The target is a type II toxin-antitoxin system RelE/ParE family toxin from Flavobacterium.

Target sequence: MELKVKWTDFSKNELKNIFEYYKDKASVAIARKLVTGIVNETLRLKLQPTIGQEEELLKNSDKEFRYIVFKNYKIIYFVNSQLNTIEVVDVFDTRQNPIKIKRTK

Starting nanobody, numbered sequentially along the chain: QVQLQESGGGLVQPGGSLRLSCAASGSTFGILVMGWYRQVPGKERELVATISIDGITNFADSARGRFTISRGNAKNTVYLQMNNLKPEDTAVYYCWSLTGPDDDDITWGQGTQVTVSS

Predicted structure:
Amino acid sequence: MELKVKWTDFSKNELKNIFEYYKDKASVAIARKLVTGIVNETLRLKLQPTIGQEEELLKNSDKEFRYIVFKNYKIIYFVNSQLNTIEVVDVFDTRQNPIKIKRTK
Amino acid sequence: QVQLQESGGGLVQPGGSLRLSCAASGSTFGILVMGWYRQVPGKERELVATISIDGITNFADSARGRFTISRGNAKNTVYLQMNNLKPEDTAVYYCWSLTGPDDDDITWGQGTQVTVSS
């Protein structure tokens, strides 16, 4: 049974923001490399959906949020068993204040 | 828009090897990830391997250790080297490319048949 990866509008926008930031601060090549690494990392979840650790700061949600890490980013997700999807809900830069992860919707 | 063309499928004996190729054409600058799926008759399609533009790879457990995935120098071609093939590897192998983060952003190739039979 194959799980499909779906990104929320918020997480897609966060990915776009990461791309634009590094395009401006470094280069298109560096920005593209980072974004493709993040996206490719989420494809591991199709193979091993429970490999991520539980996100402690999101525990009082009705969803079991987990994360995997790529470079300085937490990729926040949960497994939607009813839809057979892995839902990516945030790409969170760990260099910022951890409490901001509660922005995750 | 991206078009994908697979080649390299065929009939091989157990223990043999095949090398699949996939060439991408069209609007390829937006490709984030390429890879291979396969579909055994009567079963759902399954992910075999992925490769990012930076060469970072993922493999299904069934492929790990026997298959390798690589990109050509032009970055628009992806290869799947399949070694020590087993009858259970018999399937239609599909190249795919991802131009956005969702599964809905996948473009599929036409598929190439791999048959492992004594």
């Amino acid at each position: 049974m194959e799980l499909k990866v779906k990104w929320t509008d918020f997480s897609k926008n966060e990915l776009k923001n990461i791309f634009e930031y590094y395009k401006d601060k470094a280069s298109v090549a560096i920005a593209r490399k980072l974004v493709t690494g993040i996206v490719n990392e989420t494809l591991r979840l199709k193979l091993q959906p429970t490999i991520g650790q539980e996100e402690e700061l999101l525990k009082n949600s009705d969803k079991e949020f987990r994360y995997i890490v790529f470079k300085n980013y937490k990729i926040i997700y949960f497994v939607n068993s009813q839809l057979n999807t892995i839902e990516v809900v945030d790409v969170f830069d760990t260099r910022q204040n951890p409490i901001k992860i509660k922005r995750t919707k | 828009q991206v078009q994908l063309q697979e080649s390299g499928g065929g009939l091989v004996q157990p223990g043999g090897s095949l090398r699949l190729s996939c060439a991408a054409s069209g609007s390829t600058f937006g490709i984030l990830v390429m890879g291979w799926y396969r579909q055994v008759p009567g079963k759902e399609r399954e992910l075999v391997a992925t490769i990012s533009i930076d060469g970072i790879t993922n493999f299904a457990d069934s492929a790990r250790g026997r298959f390798t995935i690589s990109r050509g120098n032009a970055k628009n071609t992806v290869y799947l080297q399949m070694n020590n093939l087993k009858p259970e590897d018999t399937a239609v192998y599909y190249c795919w490319s991802l131009t956005g983060p969702d599964d809905d952003d996948i473009t599929w190739g036409q598929g190439t048949q791999v048959t492992v039979s004594s």

All structures and effects on binding described here are computed predictions, not experimental measurements.

The first candidate carries P101F in the binder's CDR3 and is predicted to be neutral. Like proline, Phe101 makes a backbone hydrogen bond to target Trp7 and packs against Trp7, Lys12 and Leu15. It also reaches Lys16, but the salt bridge from binder Asp102 to target Lys12 disappears, so gains and losses may cancel. The starting design remains the parent sequence, the best so far and the basis for further mutations.

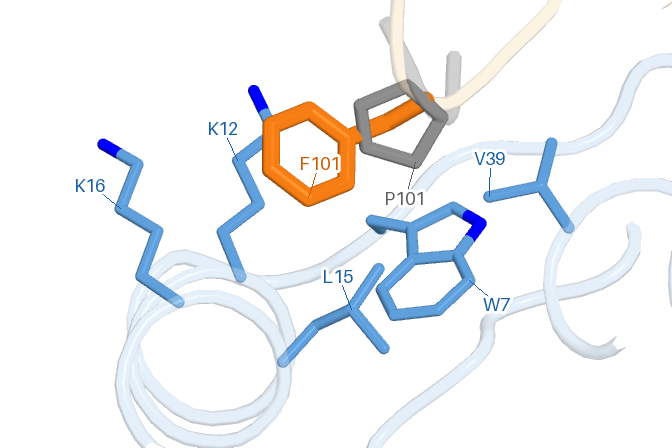
P101F beside target Trp7, Lys12, Leu15 and Lys16, with the old side chain in gray, the new one in orange and target residues in blue. Throughout, dashed lines are the polar contacts of just the one model drawn; the discussion ignores those that don't recur across predictions.

I51T, in CDR2, is also predicted to be neutral and is set aside. Isoleucine and threonine both only graze target Asn40, so the added hydroxyl finds no evident partner on the target.

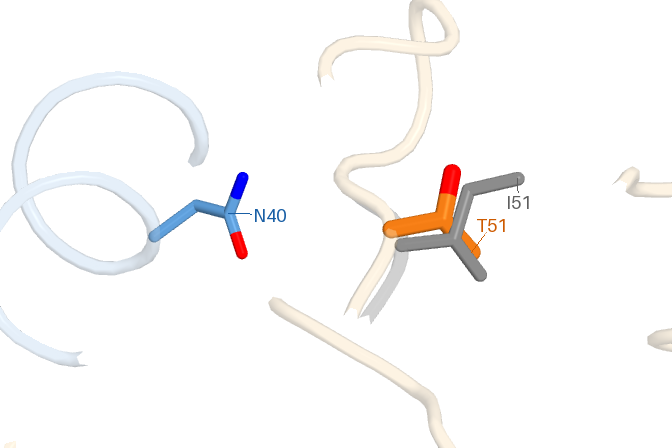
I51T near target Asn40.

Combining S52K, I53F and D54E in CDR2 with D104S in CDR3 is predicted to be strongly deleterious. In the parent, Ser52, Ile53 and Asp54 rest against target Asn40, Arg32, Thr36 and Lys33, while Asp104 pairs with target Lys6. The candidate cannot be placed reliably on the target. Crowding along the helix or the missing charge pair could be responsible, but the effects cannot be separated.

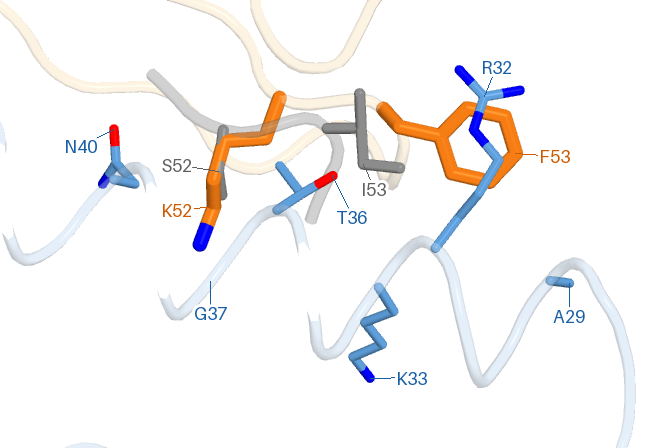
S52K and I53F beside target Arg32, Lys33, Thr36 and Asn40.

The next candidate joins F29G and L32R in CDR1 with I51T and P101F, and is predicted to be beneficial. CDR1 loses its backbone hydrogen bonds to target Arg32, and the binder's new Arg32 keeps leucine's contact with target Thr36 but not with Val39. Thr51 stays peripheral, while Phe101 again extends to target Lys16. These contacts do not explain the gain or single out a mutation. All four enter the parent sequence.

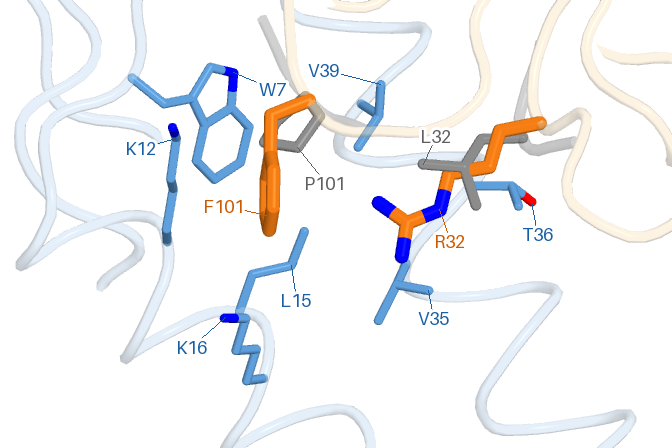
P101F and L32R with target Trp7, Lys12, Leu15, Lys16, Thr36 and Val39.

For I56D, in CDR2, the predicted effect is beneficial. Aspartate keeps the backbone hydrogen bond to target Asn40, although isoleucine's packing against target Phe70 is lost in this model. No new contact accounts for the improvement; possibly the loop is better off without a bulky, branched hydrophobic residue here. Asp56 is carried forward.

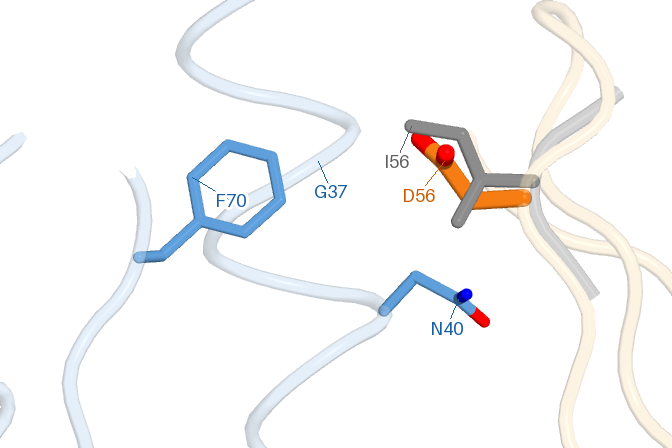
I56D beside target Asn40 and Phe70.

I106R, in CDR3, is predicted to make no real difference and is not kept. Isoleucine has no stable contact with the target, whereas arginine forms a salt bridge with target Glu2. It also approaches target Lys4 and Lys46, and binder Tyr37 loses its hydrogen bond to Lys46. Repulsion from the lysines may offset the new charge pair.

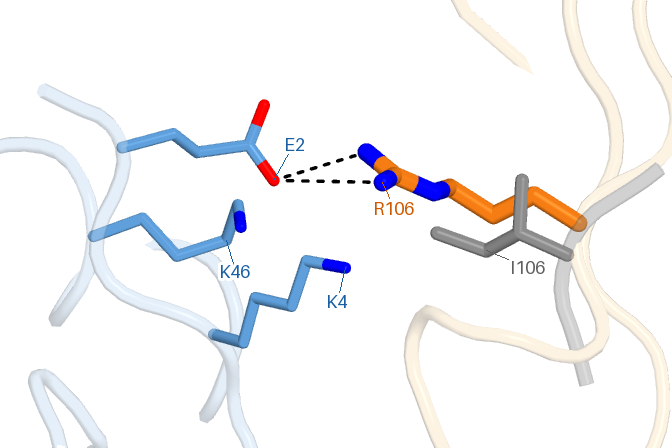
I106R among target Glu2, Lys4 and Lys46.

Reverting to proline with F101P is predicted to be deleterious. Position 101 retains its contacts with target Trp7, Lys12 and Leu15, and binder Asp102 regains its salt bridge. However, packing is lost between binder Val33 and target Leu43, Leu98 and target Val39, and Asp102 and target Val5. Phenylalanine, neutral in the starting design, thus earns its place in this background, perhaps by seating the neighboring residues better.

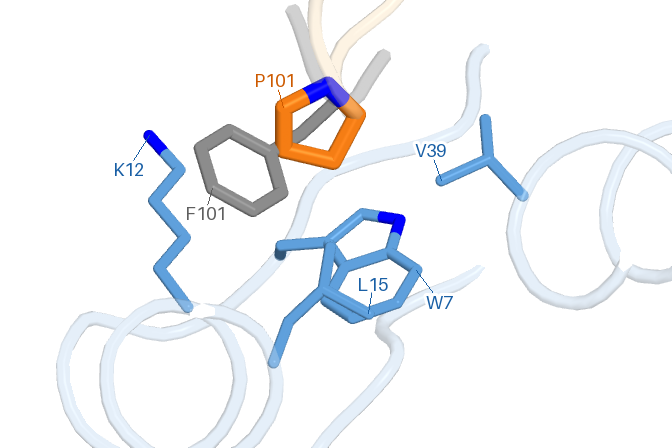
F101P with target Trp7, Lys12, Leu15 and Val39.

The CDR2 mutation S52N is predicted to be neutral. Serine packs against target Asn40; asparagine also packs against target Thr36 and hydrogen bonds to its backbone. Binder Ile53 meanwhile loses its own contact with Thr36, suggesting an exchange of interactions with no net gain. The parent keeps serine.

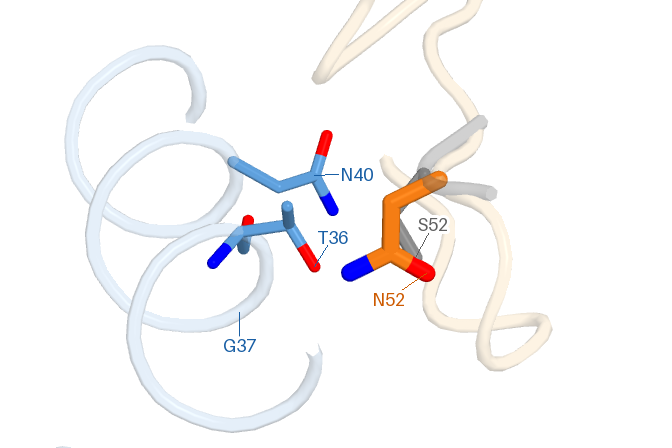
S52N beside target Thr36, Gly37 and Asn40.

W96F, at the base of CDR3, is predicted to be beneficial and joins the parent sequence. Both aromatic side chains pack against Leu43 on the target's helix. The smaller phenyl ring may fit this hydrophobic spot more comfortably, though the unchanged contacts cannot confirm that.

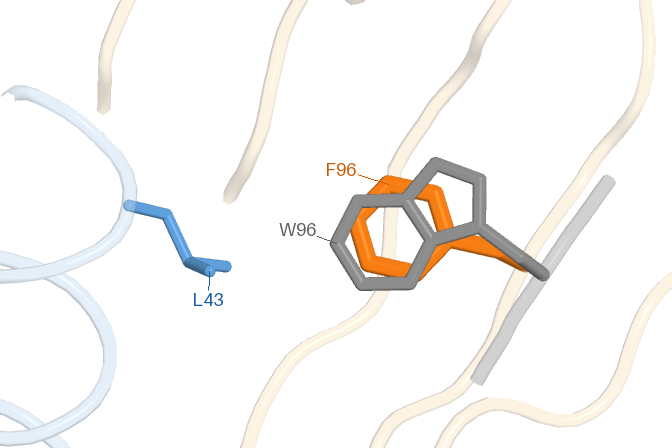
W96F against target Leu43.

With S52D, the prediction is neutral. Aspartate adds packing against target Thr36 to serine's contact with Asn40, and binder Asn58 gains a hydrogen bond to Asn40. As with asparagine, the extra contacts bring no advantage, and Ser52 stays.

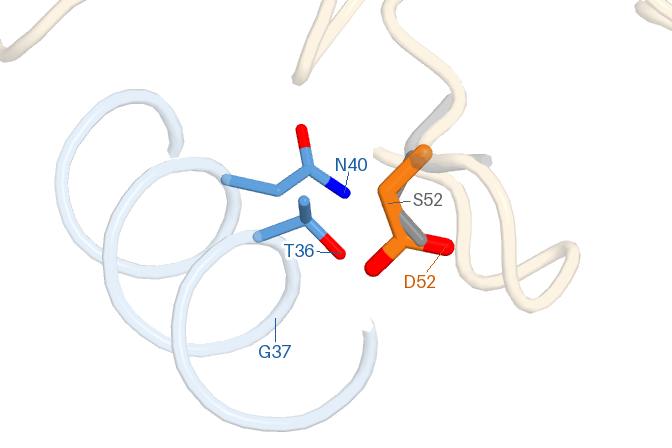
S52D beside target Thr36, Gly37 and Asn40.

A candidate with G100R, F101M, D102K and D103Y in CDR3 is predicted to be strongly deleterious. In the parent, Gly100 only brushes target Val39, but the next three residues hydrogen bond to the target strand at Val5 and Trp7, and Asp103 pairs with target Lys46. The candidate has no dependable binding pose. Removing acidic residues and adding basic ones plausibly suits this lysine-rich surface poorly, although this candidate alone cannot assign blame.

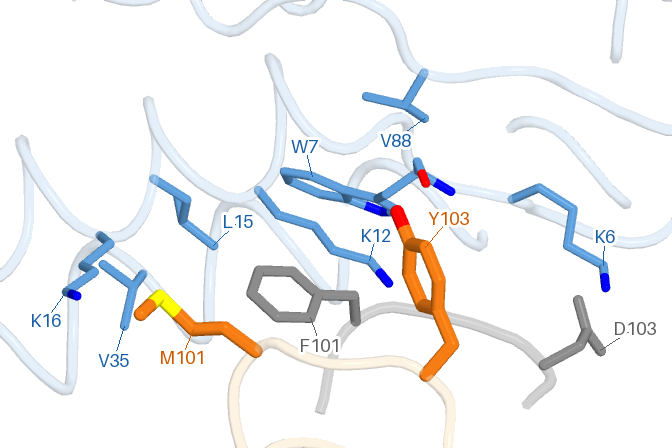
F101M and D103Y, overlaid on the parent's pose, near target Lys6, Trp7, Lys12 and Leu15.

D54S, N58P and F59L in CDR2, together with D102T in CDR3, are likewise predicted to be strongly deleterious. Ser54 gives up the salt bridge to target Lys33, Pro58 cannot make asparagine's hydrogen bond to the backbone of target Asn40, and position 59 still only skims target Leu47. Thr102 retains only the packing on target Lys6, while binder Phe101 and Asp103 lose backbone hydrogen bonds to Trp7 and Val5. Both loops appear to loosen, with no single cause isolated.

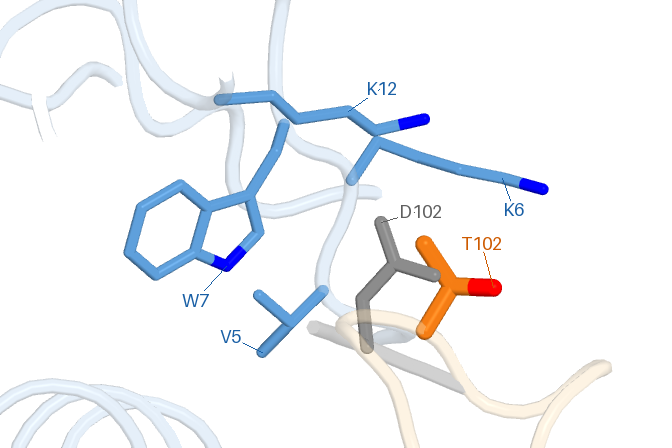
D102T beside target Val5, Lys6, Trp7 and Lys12.

On its own, D103Y is predicted to be strongly deleterious. Despite lying near target Glu2, Asp103 packs on Lys4, hydrogen bonds to the backbone of Val5 and forms a salt bridge with Lys46. With tyrosine, no reliable pose emerges, probably because a large uncharged ring cannot take over this polar network. This mutation could by itself account for the result of the earlier candidate that contained it.

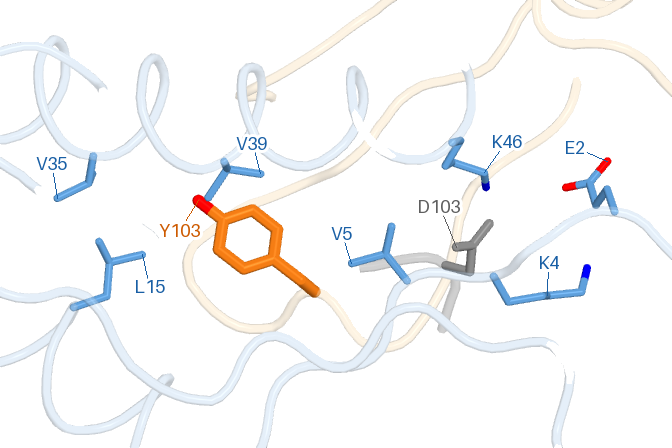
D103Y, overlaid on the parent's pose, near target Glu2, Lys4, Val5 and Lys46.

A deleterious effect is predicted for G100F, in CDR3. Neither residue does more than brush target Val39, so the contacts offer no explanation. Glycine may permit a backbone shape that the loop needs, and it is retained.

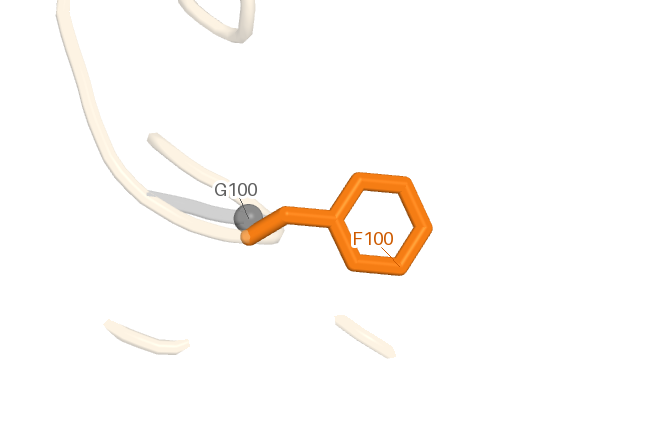
G100F, with no target residue close enough to be drawn.

T57I, in CDR2, is predicted to be neutral and is left out. Both side chains make only marginal contact with target Asn40, so the added hydrophobicity seems to have little to act on.

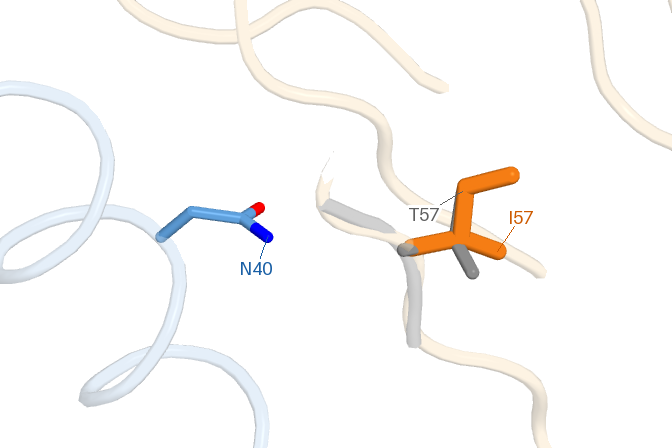
T57I near target Asn40.

Shortening a CDR2 side chain with I53S is predicted to have little effect. Isoleucine packs against target Arg32 and Thr36, whereas serine hardly reaches Thr36, and binder Arg32 also loses its contact with that threonine. This packing seems to contribute little. The parent sequence is unchanged.

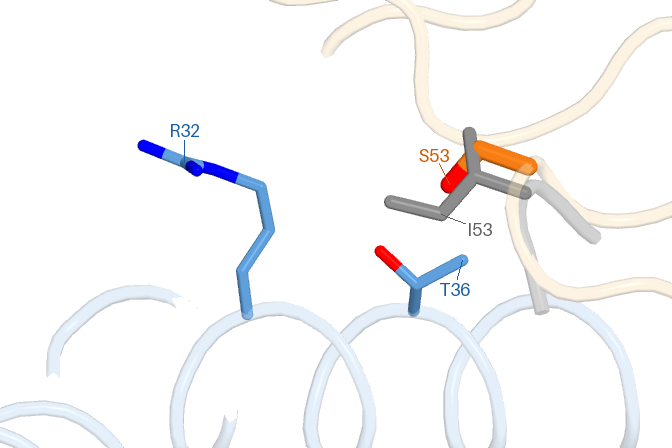
I53S beside target Arg32 and Thr36.

At the same position, I53L is predicted to be neutral. Leucine reproduces isoleucine's packing against target Arg32 and Thr36, as might be expected of an isomer at a tolerant site. Ile53 stays.

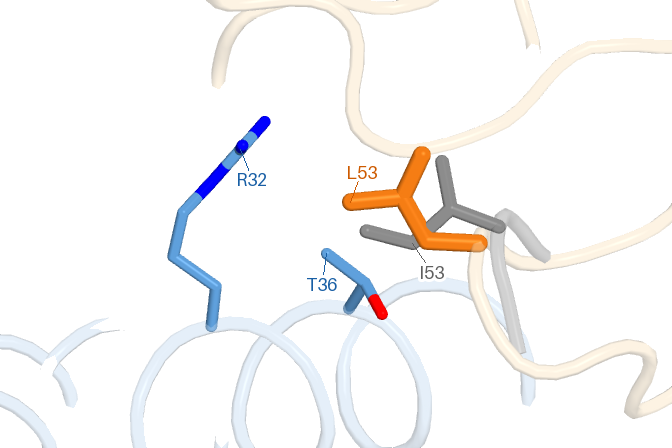
I53L beside target Arg32 and Thr36.

For D56G, the predicted outcome is neutral. In the current parent, Asp56 does pack against target Phe70; glycine drops that contact but preserves the backbone hydrogen bond to target Asn40. This suggests that the earlier gain came more from removing isoleucine than from adding a charge. The parent keeps Asp56.

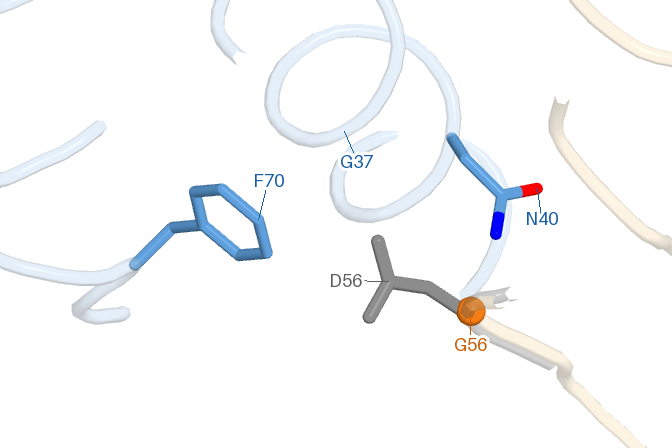
D56G beside target Asn40 and Phe70.

T50N, in CDR2, is predicted to be deleterious and is rejected. Both residues hydrogen bond to target Asn40 and pack against Leu43, so the contacts leave the loss unexplained. Threonine's methyl group may suit the leucine better than a polar amide does.

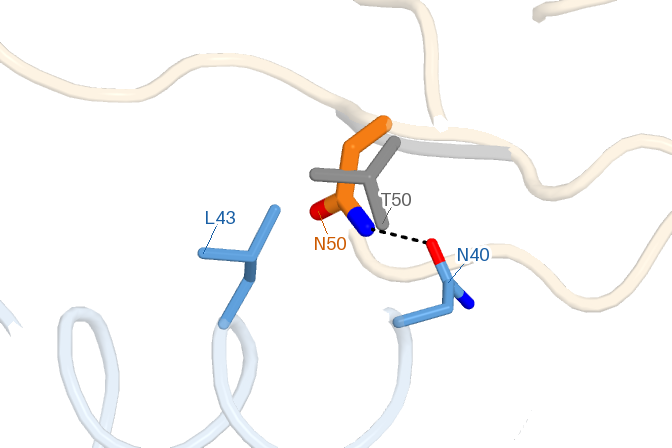
T50N beside target Asn40 and Leu43.

The best design overall carries F29G, L32R, I51T, I56D, W96F and P101F. It has a confidently modelled interface and is predicted to be a large improvement on the starting nanobody.

Final sequence: QVQLQESGGGLVQPGGSLRLSCAASGSTGGIRVMGWYRQVPGKERELVATTSIDGDTNFADSARGRFTISRGNAKNTVYLQMNNLKPEDTAVYYCFSLTGFDDDDITWGQGTQVTVSS

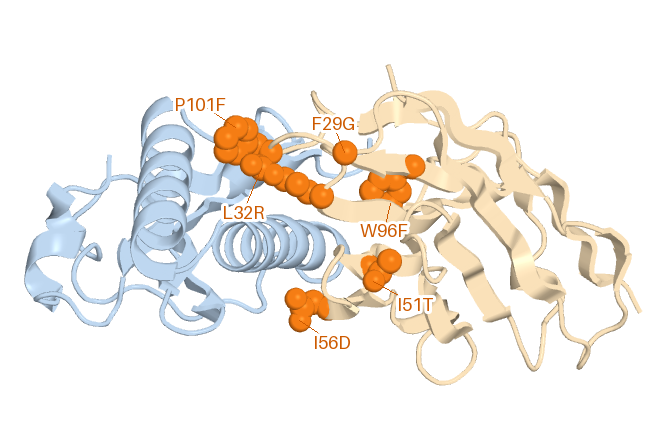
The final complex, with the target in pale blue, the binder in pale orange and the side chains that differ from the start as orange spheres.

The predictions favor a binder that holds both the target's strand from Lys4 to Trp7 and its helix around Asn40 and Leu43. Along the strand, they favor glycine at binder position 100, phenylalanine at 101 and an acidic run from 102 to 104 facing the target's lysines. Asp103, which links target Val5 and Lys46, is the residue most clearly required.

On the helix, target Leu43 is covered by binder Val33, Thr50, Phe96 and Leu98, with phenylalanine preferred to tryptophan at 96 and threonine to asparagine at 50. Binder Thr50, Asp56 and Asn58 hydrogen bond to target Asn40, and position 56 does well with aspartate or glycine. Position 52 accepts small polar residues, while 51, 53, 57 and 106 tolerate the single mutations tried without gaining from them.

The predictions argue against aromatic rings at 100 or 103, a return to proline at 101 in the improved background, and sweeping changes to the contacting stretches of CDR2 and CDR3. An added hydrogen bond or salt bridge is not enough in itself, particularly when it displaces another contact or brings like charges together.